# Shaping a minibinder against a DUF3168 domain-containing protein

This site on a DUF3168 domain-containing protein from Hyphomicrobiales poses a mixed chemical problem. A helix rich in charged side chains lies beside a loop bearing aromatic rings and exposed backbone, so a binder must cover greasy surfaces without stranding polar groups.

Target sequence: MPTETNIEVRLKKELKDAALGWSIAWPNQPYSGSKPYLVAQIVRIDRRDDTHDGTLTISQGRMIVTVVSEKGKSTRTSNTMADQVAAVFPHGKRMTVTGGEIVIMKPPLIQDGFPQDADWRTPVIIDYQAS

The starting binder, 66 residues long: SYLDTLSPDDRRIAREMIDALANLEPPPENSIAYAAASPELSRAAARLHNEVIDYLYERMQREAAQ

In silico complex, binder last:
């Protein structure tokens, strides 16, 4: 069973190594650079035992990668960026991590973009399970 | 190194942020406020954070091999 620290590092590494060409603003770090850019965060959902005796522990969560672009411009660019992010984490992808593996549980969900101040934000939801 | 391309103040702030991130801790509040006012340092910090991710991954691999 991977630690939550190792899961986080492994997921961040996979996104970073894809070299999509945009800056990634990590959590708790303000970003004032140019748009477009990505924001990545990990949201933990559940930890459970898959057996009666607790010999297999599963960690479930999601990585949310938000495409941040200019408000009032065509959504084609942000949708293209979201497609590229989703392509990094296809359903069934397995990532080796210290203590086990991470599996992408569903096709990434590209949510509808929404305005916030001067931004257009398009979330990409990447559901994972680690064991 | 990339740090050497920064002004002395920016380099000090970037190093504080790197040290916090290498320990998986939030950066100091004054470092966050300073970086928020500087697009150049924001890009530098994001770039350096990628290097910290590689470092943490390599350390994790080394510890597993022991």
């Amino acid at each position: 069973m991977p630690t939550e620290t190792n899961i986080e590092v492994r997921l961040k590494k996979e996104l970073k190594d894809a070299a999509l060409g945009w800056s990634i603003a990590w959590p708790n770090q303000p970003y004032s650079g140019s748009k477009p850019y990505l924001v990545a965060q990990i949201v933990r959902i559940d930890r459970r035992d898959d057996t009666h005796d607790g010999t297999l522990t599963i960690s479930q969560g999601r990585m949310i990668v938000t495409v941040v672009s200019e408000k009032g411009k065509s959504t084609r660019t942000s949708n293209t960026m979201a497609d590229q992010v989703a392509a990094v984490f296809p359903h069934g992808k397995r990532m080796t991590v210290t203590g086990g593996e991470i599996v992408i549980m569903k096709p990434p969900l590209i949510q509808d973009g929404f305005p916030q101040d001067a931004d257009w934000r398009t979330p990409v939801i990447i559901d994972y399970q680690a064991s | 190194s990339y740090l050497d391309t920064l002004s002395p103040d920016d380099r000090r702030i970037a190093r504080e942020m790197i040290d916090a991130l290498a320990n998986l801790e939030p950066p100091p509040e004054n470092s966050i406020a300073y970086a928020a006012a500087s697009p150049e340092l924001s890009r530098a910090a994001a770039r350096l954070h990628n290097e910290v991710i590689d470092y943490l991954y390599e350390r994790m691999q080394r510890e597993a091999a022991q």

All structures and binding outcomes here are computed, not measured. Each step edits the parent, meaning the best binder so far.

## Step 1: Pro39Leu

Q: Is the Pro39Leu variant going to bind worse?

A: Yes, it is predicted to. In the parent, Pro39 opens the third helix and rests against target Ser32, whereas the variant cannot be placed reliably. Proline's rigid ring may help set this helix start.

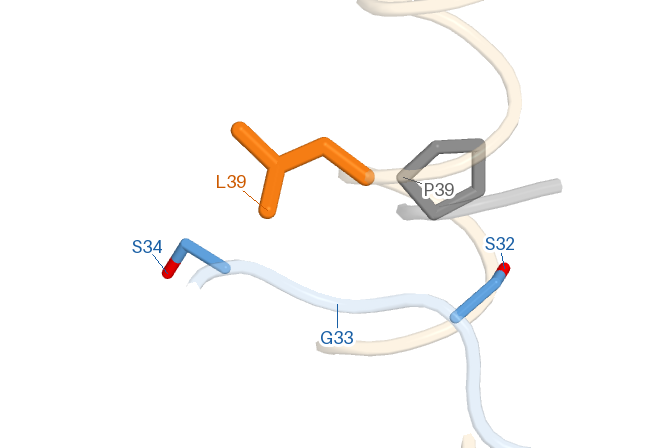
Pro39Leu near target Ser32, with the old side chain gray, the new one orange and target residues blue. Here and below, any dashes link polar atoms that lie close in one sampled model; some don't hold up in repeat predictions, and the text doesn't count them.

## Step 2: Pro39His and Leu56Met

Q: After Pro39His and Leu56Met, does the binder bind more or less avidly?

A: Less avidly, the prediction suggests. The parent's Pro39 meets target Ser32 and its Leu56 covers target Val9. The variant has no dependable pose, and either edit could be responsible.

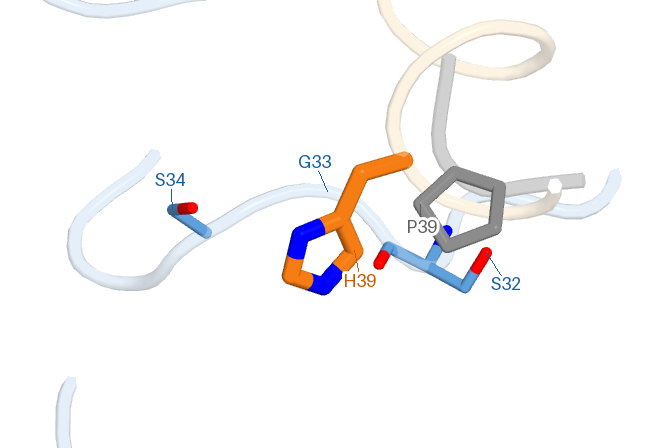
Pro39His near target Ser32, Gly33 and Ser34.

## Step 3: His49Ile

Q: How does the His49Ile variant compare with the parent?

A: It is predicted to bind more weakly. His49, in the third helix, lies against target Trp26. Isoleucine is branched and cannot hydrogen-bond through its side chain, which may matter, though its placement is uncertain.

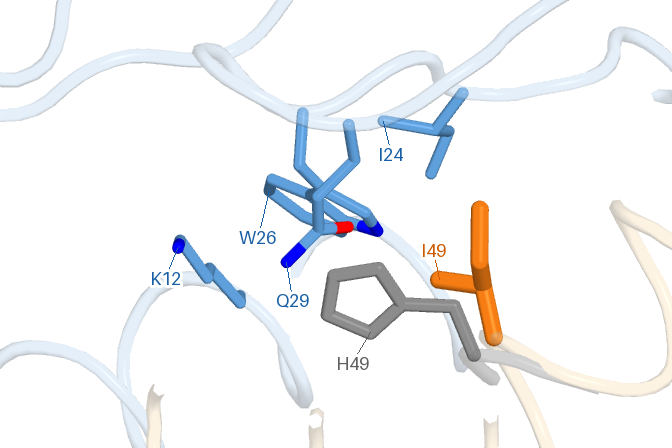
His49Ile near target Ile24 and Trp26.

## Step 4: Ile32Ala and Arg43Ala

Q: What happens to affinity with Ile32Ala and Arg43Ala?

A: Predicted affinity holds roughly steady, so the parent stays. Binder position 32 loses a faint touch on target Pro30, and position 43 now only grazes target Tyr31. New contacts elsewhere may compensate.

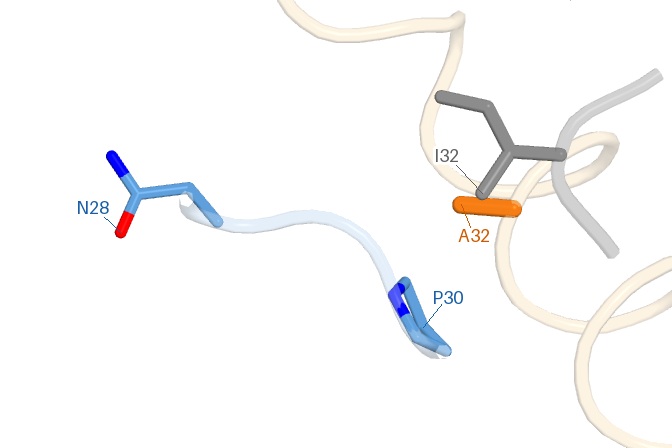
Ile32Ala near target Asn28 and Pro30.

## Step 5: Arg43Glu

Q: Will the Arg43Glu variant bind worse?

A: No, about equally in the prediction, and the edit is not kept. Arginine leans on target Tyr31, while glutamate meets target Gly33 and hydrogen-bonds to Ser34. Position 43 seems indifferent to charge.

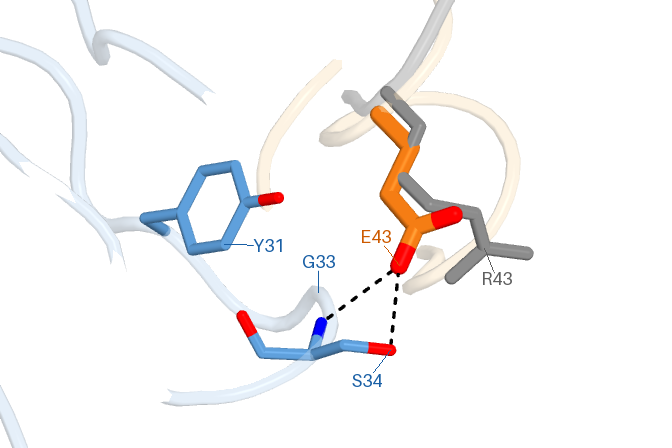
Arg43Glu near target Tyr31, Gly33 and Ser34.

## Step 6: Leu21Ile

Q: After Leu21Ile, is binding more or less avid?

A: More avid, as modelled, and this variant becomes the parent. Leu21, in the first helix, has no lasting contact, while isoleucine brushes target Gln29. Binder Ala45 and His49 also engage that glutamine, so branching nearer the backbone may adjust how the helices sit.

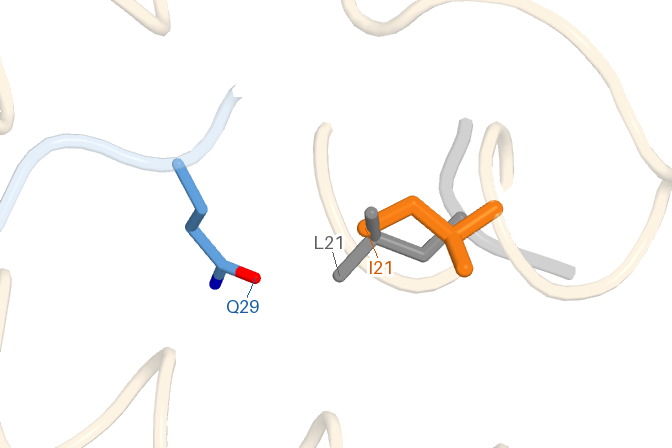
Leu21Ile near target Gln29.

## Step 7: Ile32Arg and Asn50Asp

Q: How does binding with Ile32Arg and Asn50Asp compare with the parent's?

A: It is predicted to be far weaker, with no reliable pose. The parent's Ile32 covers target Pro30, while its Asn50 meets target Lys16 and hydrogen-bonds to Trp26. Partly burying either new charge could be costly.

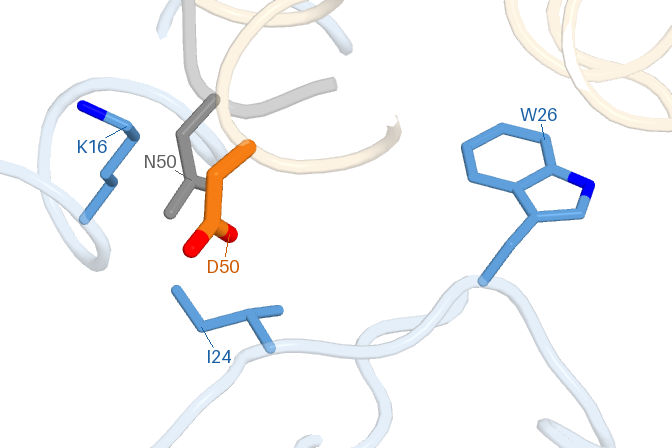
Asn50Asp near target Lys16 and Trp26.

## Step 8: Pro27Leu and Leu41Ile

Q: What do Pro27Leu and Leu41Ile do to affinity?

A: Predicted affinity falls sharply. Neither the binder's loop residue Pro27 nor its helical Leu41 steadily touches the target, and the variant's placement is unclear. The contacts do not explain this loss.

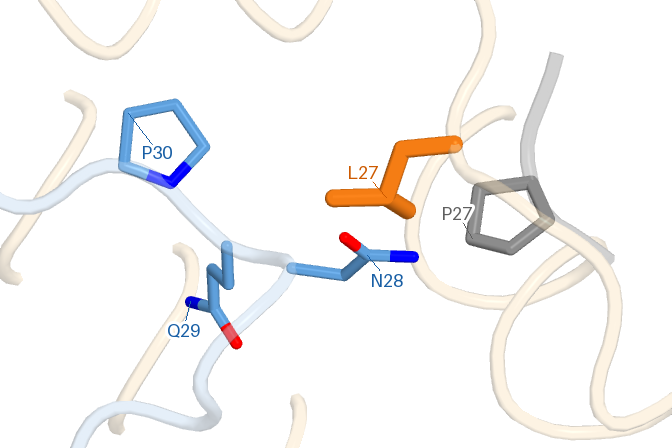
Pro27Leu near target Asn28, Gln29 and Pro30.

## Step 9: Arg15Glu and Ala22Glu

Q: Are Arg15Glu and Ala22Glu going to make binding worse?

A: No, predicted binding is far better, and both first-helix edits are kept. Position 15 stays out of contact, and Glu22 gains only a graze on target Thr5. Elsewhere, binder Met17 reaches target Trp26 and binder Leu24 reaches target Glu4 and Arg44, while some contacts with target Gln29 and Tyr31 disappear. The added negative charge may favor a shifted pose.

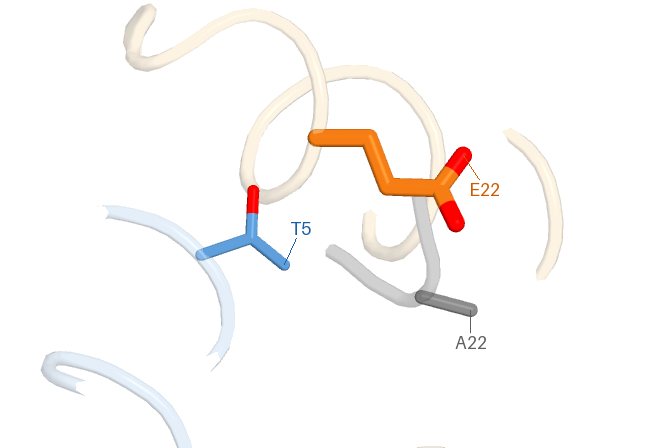
Ala22Glu near target Thr5, with the old binder laid onto the new pose.

## Step 10: Pro39Gln and Asn50Ser

Q: With Pro39Gln and Asn50Ser, does the binder hold on more or less avidly?

A: Far less avidly, by prediction. Gln39 still meets target Ser32 and adds Gly33, and Ser50 still meets target Lys16. However, binder Ala36 leaves target Pro30, and binder Ile53 leaves target Val9 and Lys16, suggesting a looser overall fit.

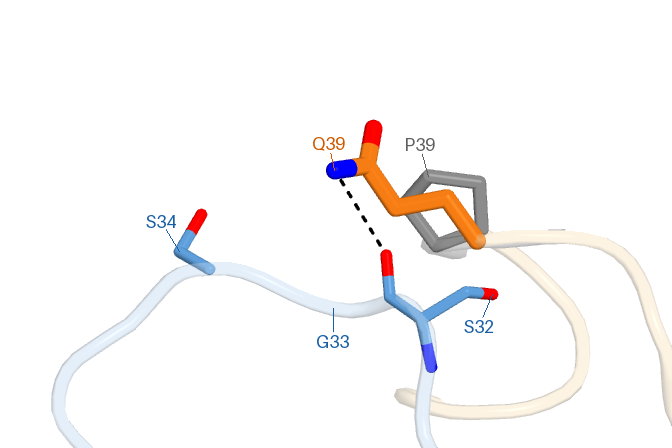
Pro39Gln near target Ser32 and Gly33.

## Step 11: Met17Val

Q: How does the Met17Val variant bind relative to the parent?

A: More weakly, as computed. Both side chains touch target Trp26, so the contacts leave this unexplained. Long, flexible methionine may simply fit the ring better.

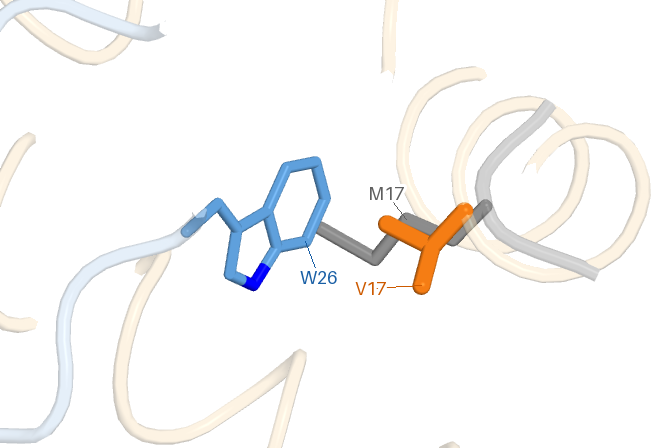
Met17Val near target Trp26.

## Step 12: Ile21Leu and Glu22Ala

Q: What happens to affinity when Ile21Leu and Glu22Ala are introduced?

A: Predicted affinity drops steeply. The parent's Ile21 backbone hydrogen-bonds to target Thr5, which its Glu22 also brushes, but the variant finds no convincing pose. Binder Glu15 apparently cannot sustain the earlier gains alone.

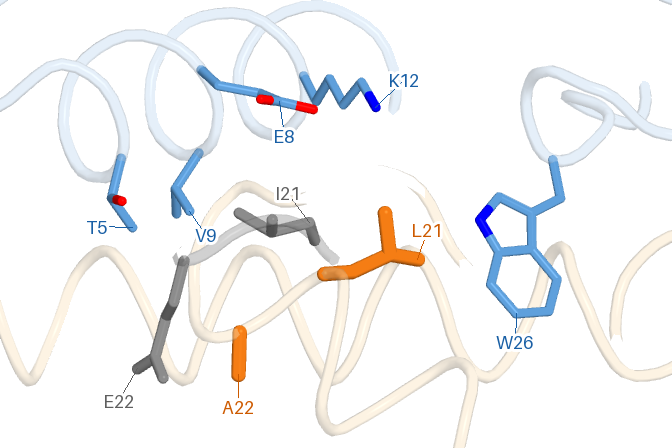
Ile21Leu and Glu22Ala near target Thr5 and Trp26, with the variant laid onto the parent's pose.

## Step 13: His49Trp

Q: Is His49Trp going to weaken binding?

A: Yes, in the prediction. Histidine here touches target Lys12, and tryptophan adds target Ile24 and Trp26. Yet binder Ile53 loses target Val9 and Lys16, so the larger ring may prop the helices apart.

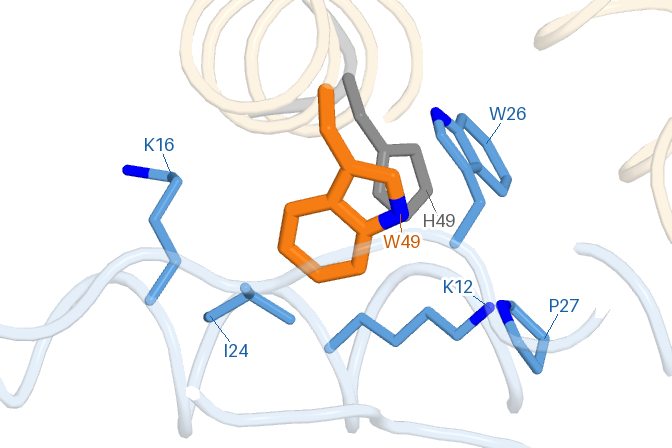
His49Trp near target Lys12, Ile24 and Trp26.

## Step 14: Pro27Leu and His49Gln

Q: After Pro27Leu and His49Gln, is binding more or less avid?

A: More avid, as modelled, and both edits enter the parent. Leu27 lies against target Trp26, as proline does. Gln49 leaves target Lys12 to touch Trp26 and hydrogen-bond to the target's Ile24 backbone. A slim amide plausibly suits this loop edge, though neither edit is tested alone.

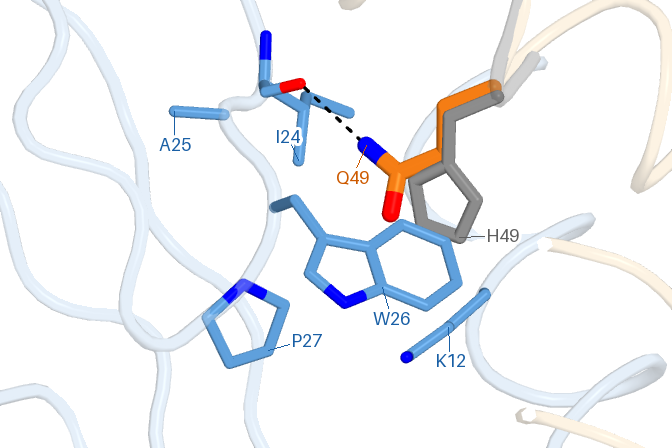
His49Gln near target Lys12, Ile24 and Trp26.

## Step 15: Glu22Ala and Gln49His

Q: How does the variant with Glu22Ala and Gln49His compare with the parent?

A: It is predicted to bind far more weakly. Position 22 loses its backbone hydrogen bond to target Thr5, and His49 bonds to target Gln29 instead of Ile24. Despite new contacts elsewhere, binder Met17 and Ile21 leave target Trp26, suggesting that the first helix disengages.

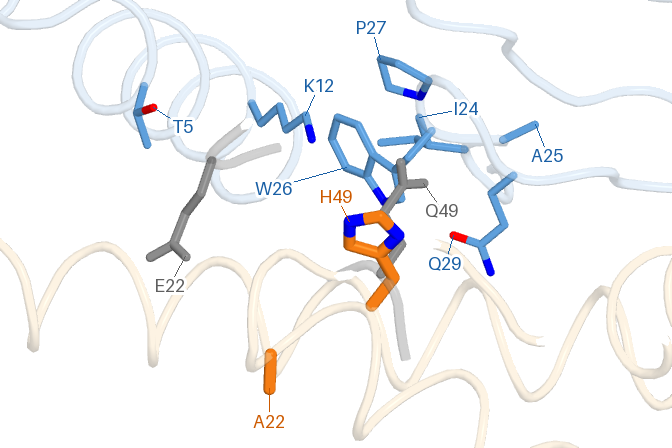
Gln49His and Glu22Ala near target Thr5, Ile24, Trp26 and Gln29.

## Step 16: Ser42Ala and Met60Arg

Q: What becomes of affinity with Ser42Ala and Met60Arg?

A: Predicted affinity falls greatly, and no trustworthy pose emerges. Alanine removes the hydroxyl that bonds to target Ser32, while arginine puts a charge where methionine nestles among target Asn6, Val9 and Thr98. Either could account for the loss.

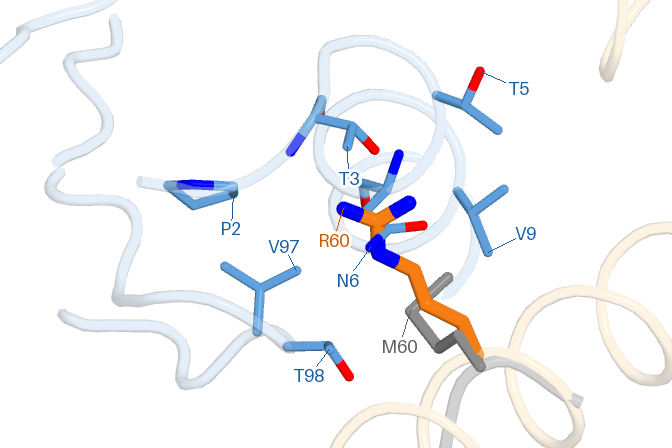
Met60Arg near target Asn6, Val9 and Thr98, with the variant laid onto the parent's pose.

## What this target wants

The best design comes from step 14 and is predicted to bind far better than the start. It carries Arg15Glu, Leu21Ile, Ala22Glu, Pro27Leu and His49Gln.

Final sequence: SYLDTLSPDDRRIAEEMIDAIENLEPLPENSIAYAAASPELSRAAARLQNEVIDYLYERMQREAAQ

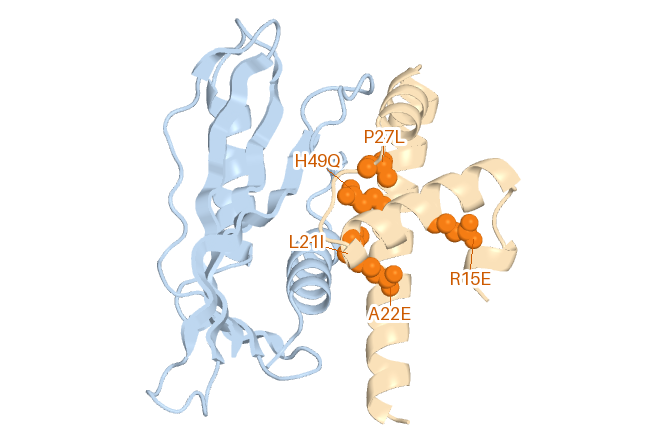
The final complex, with the target pale blue, the binder pale orange and the changed side chains as orange spheres.

The predictions favor surrounding target Trp26 with the binder's nonpolar Met17, Ile21 and Leu27, plus a slim, polar Gln49 that reaches the nearby backbone. They also favor the binder's Glu15 and Glu22 as a pair, and both variants that revert Glu22 fare far worse, although each carries another edit.

At target Ser32, the favored arrangement has a rigid Pro39, a hydroxyl at position 42 and backbone hydrogen bonds from binder Ala36 and Ser38. Along the target helix, binder Ile53, Leu56, Tyr57 and Met60 supply hydrophobic packing, while Asp54 forms salt bridges with target Lys13 and Lys16.

Binder position 43 appears tolerant. The predictions argue against replacing Pro39, shortening Met17 to valine, or placing isoleucine or tryptophan at 49. More tentatively, since the evidence comes from paired edits, they discourage losing the Ser42 hydroxyl or adding charge at 32, 50 or 60.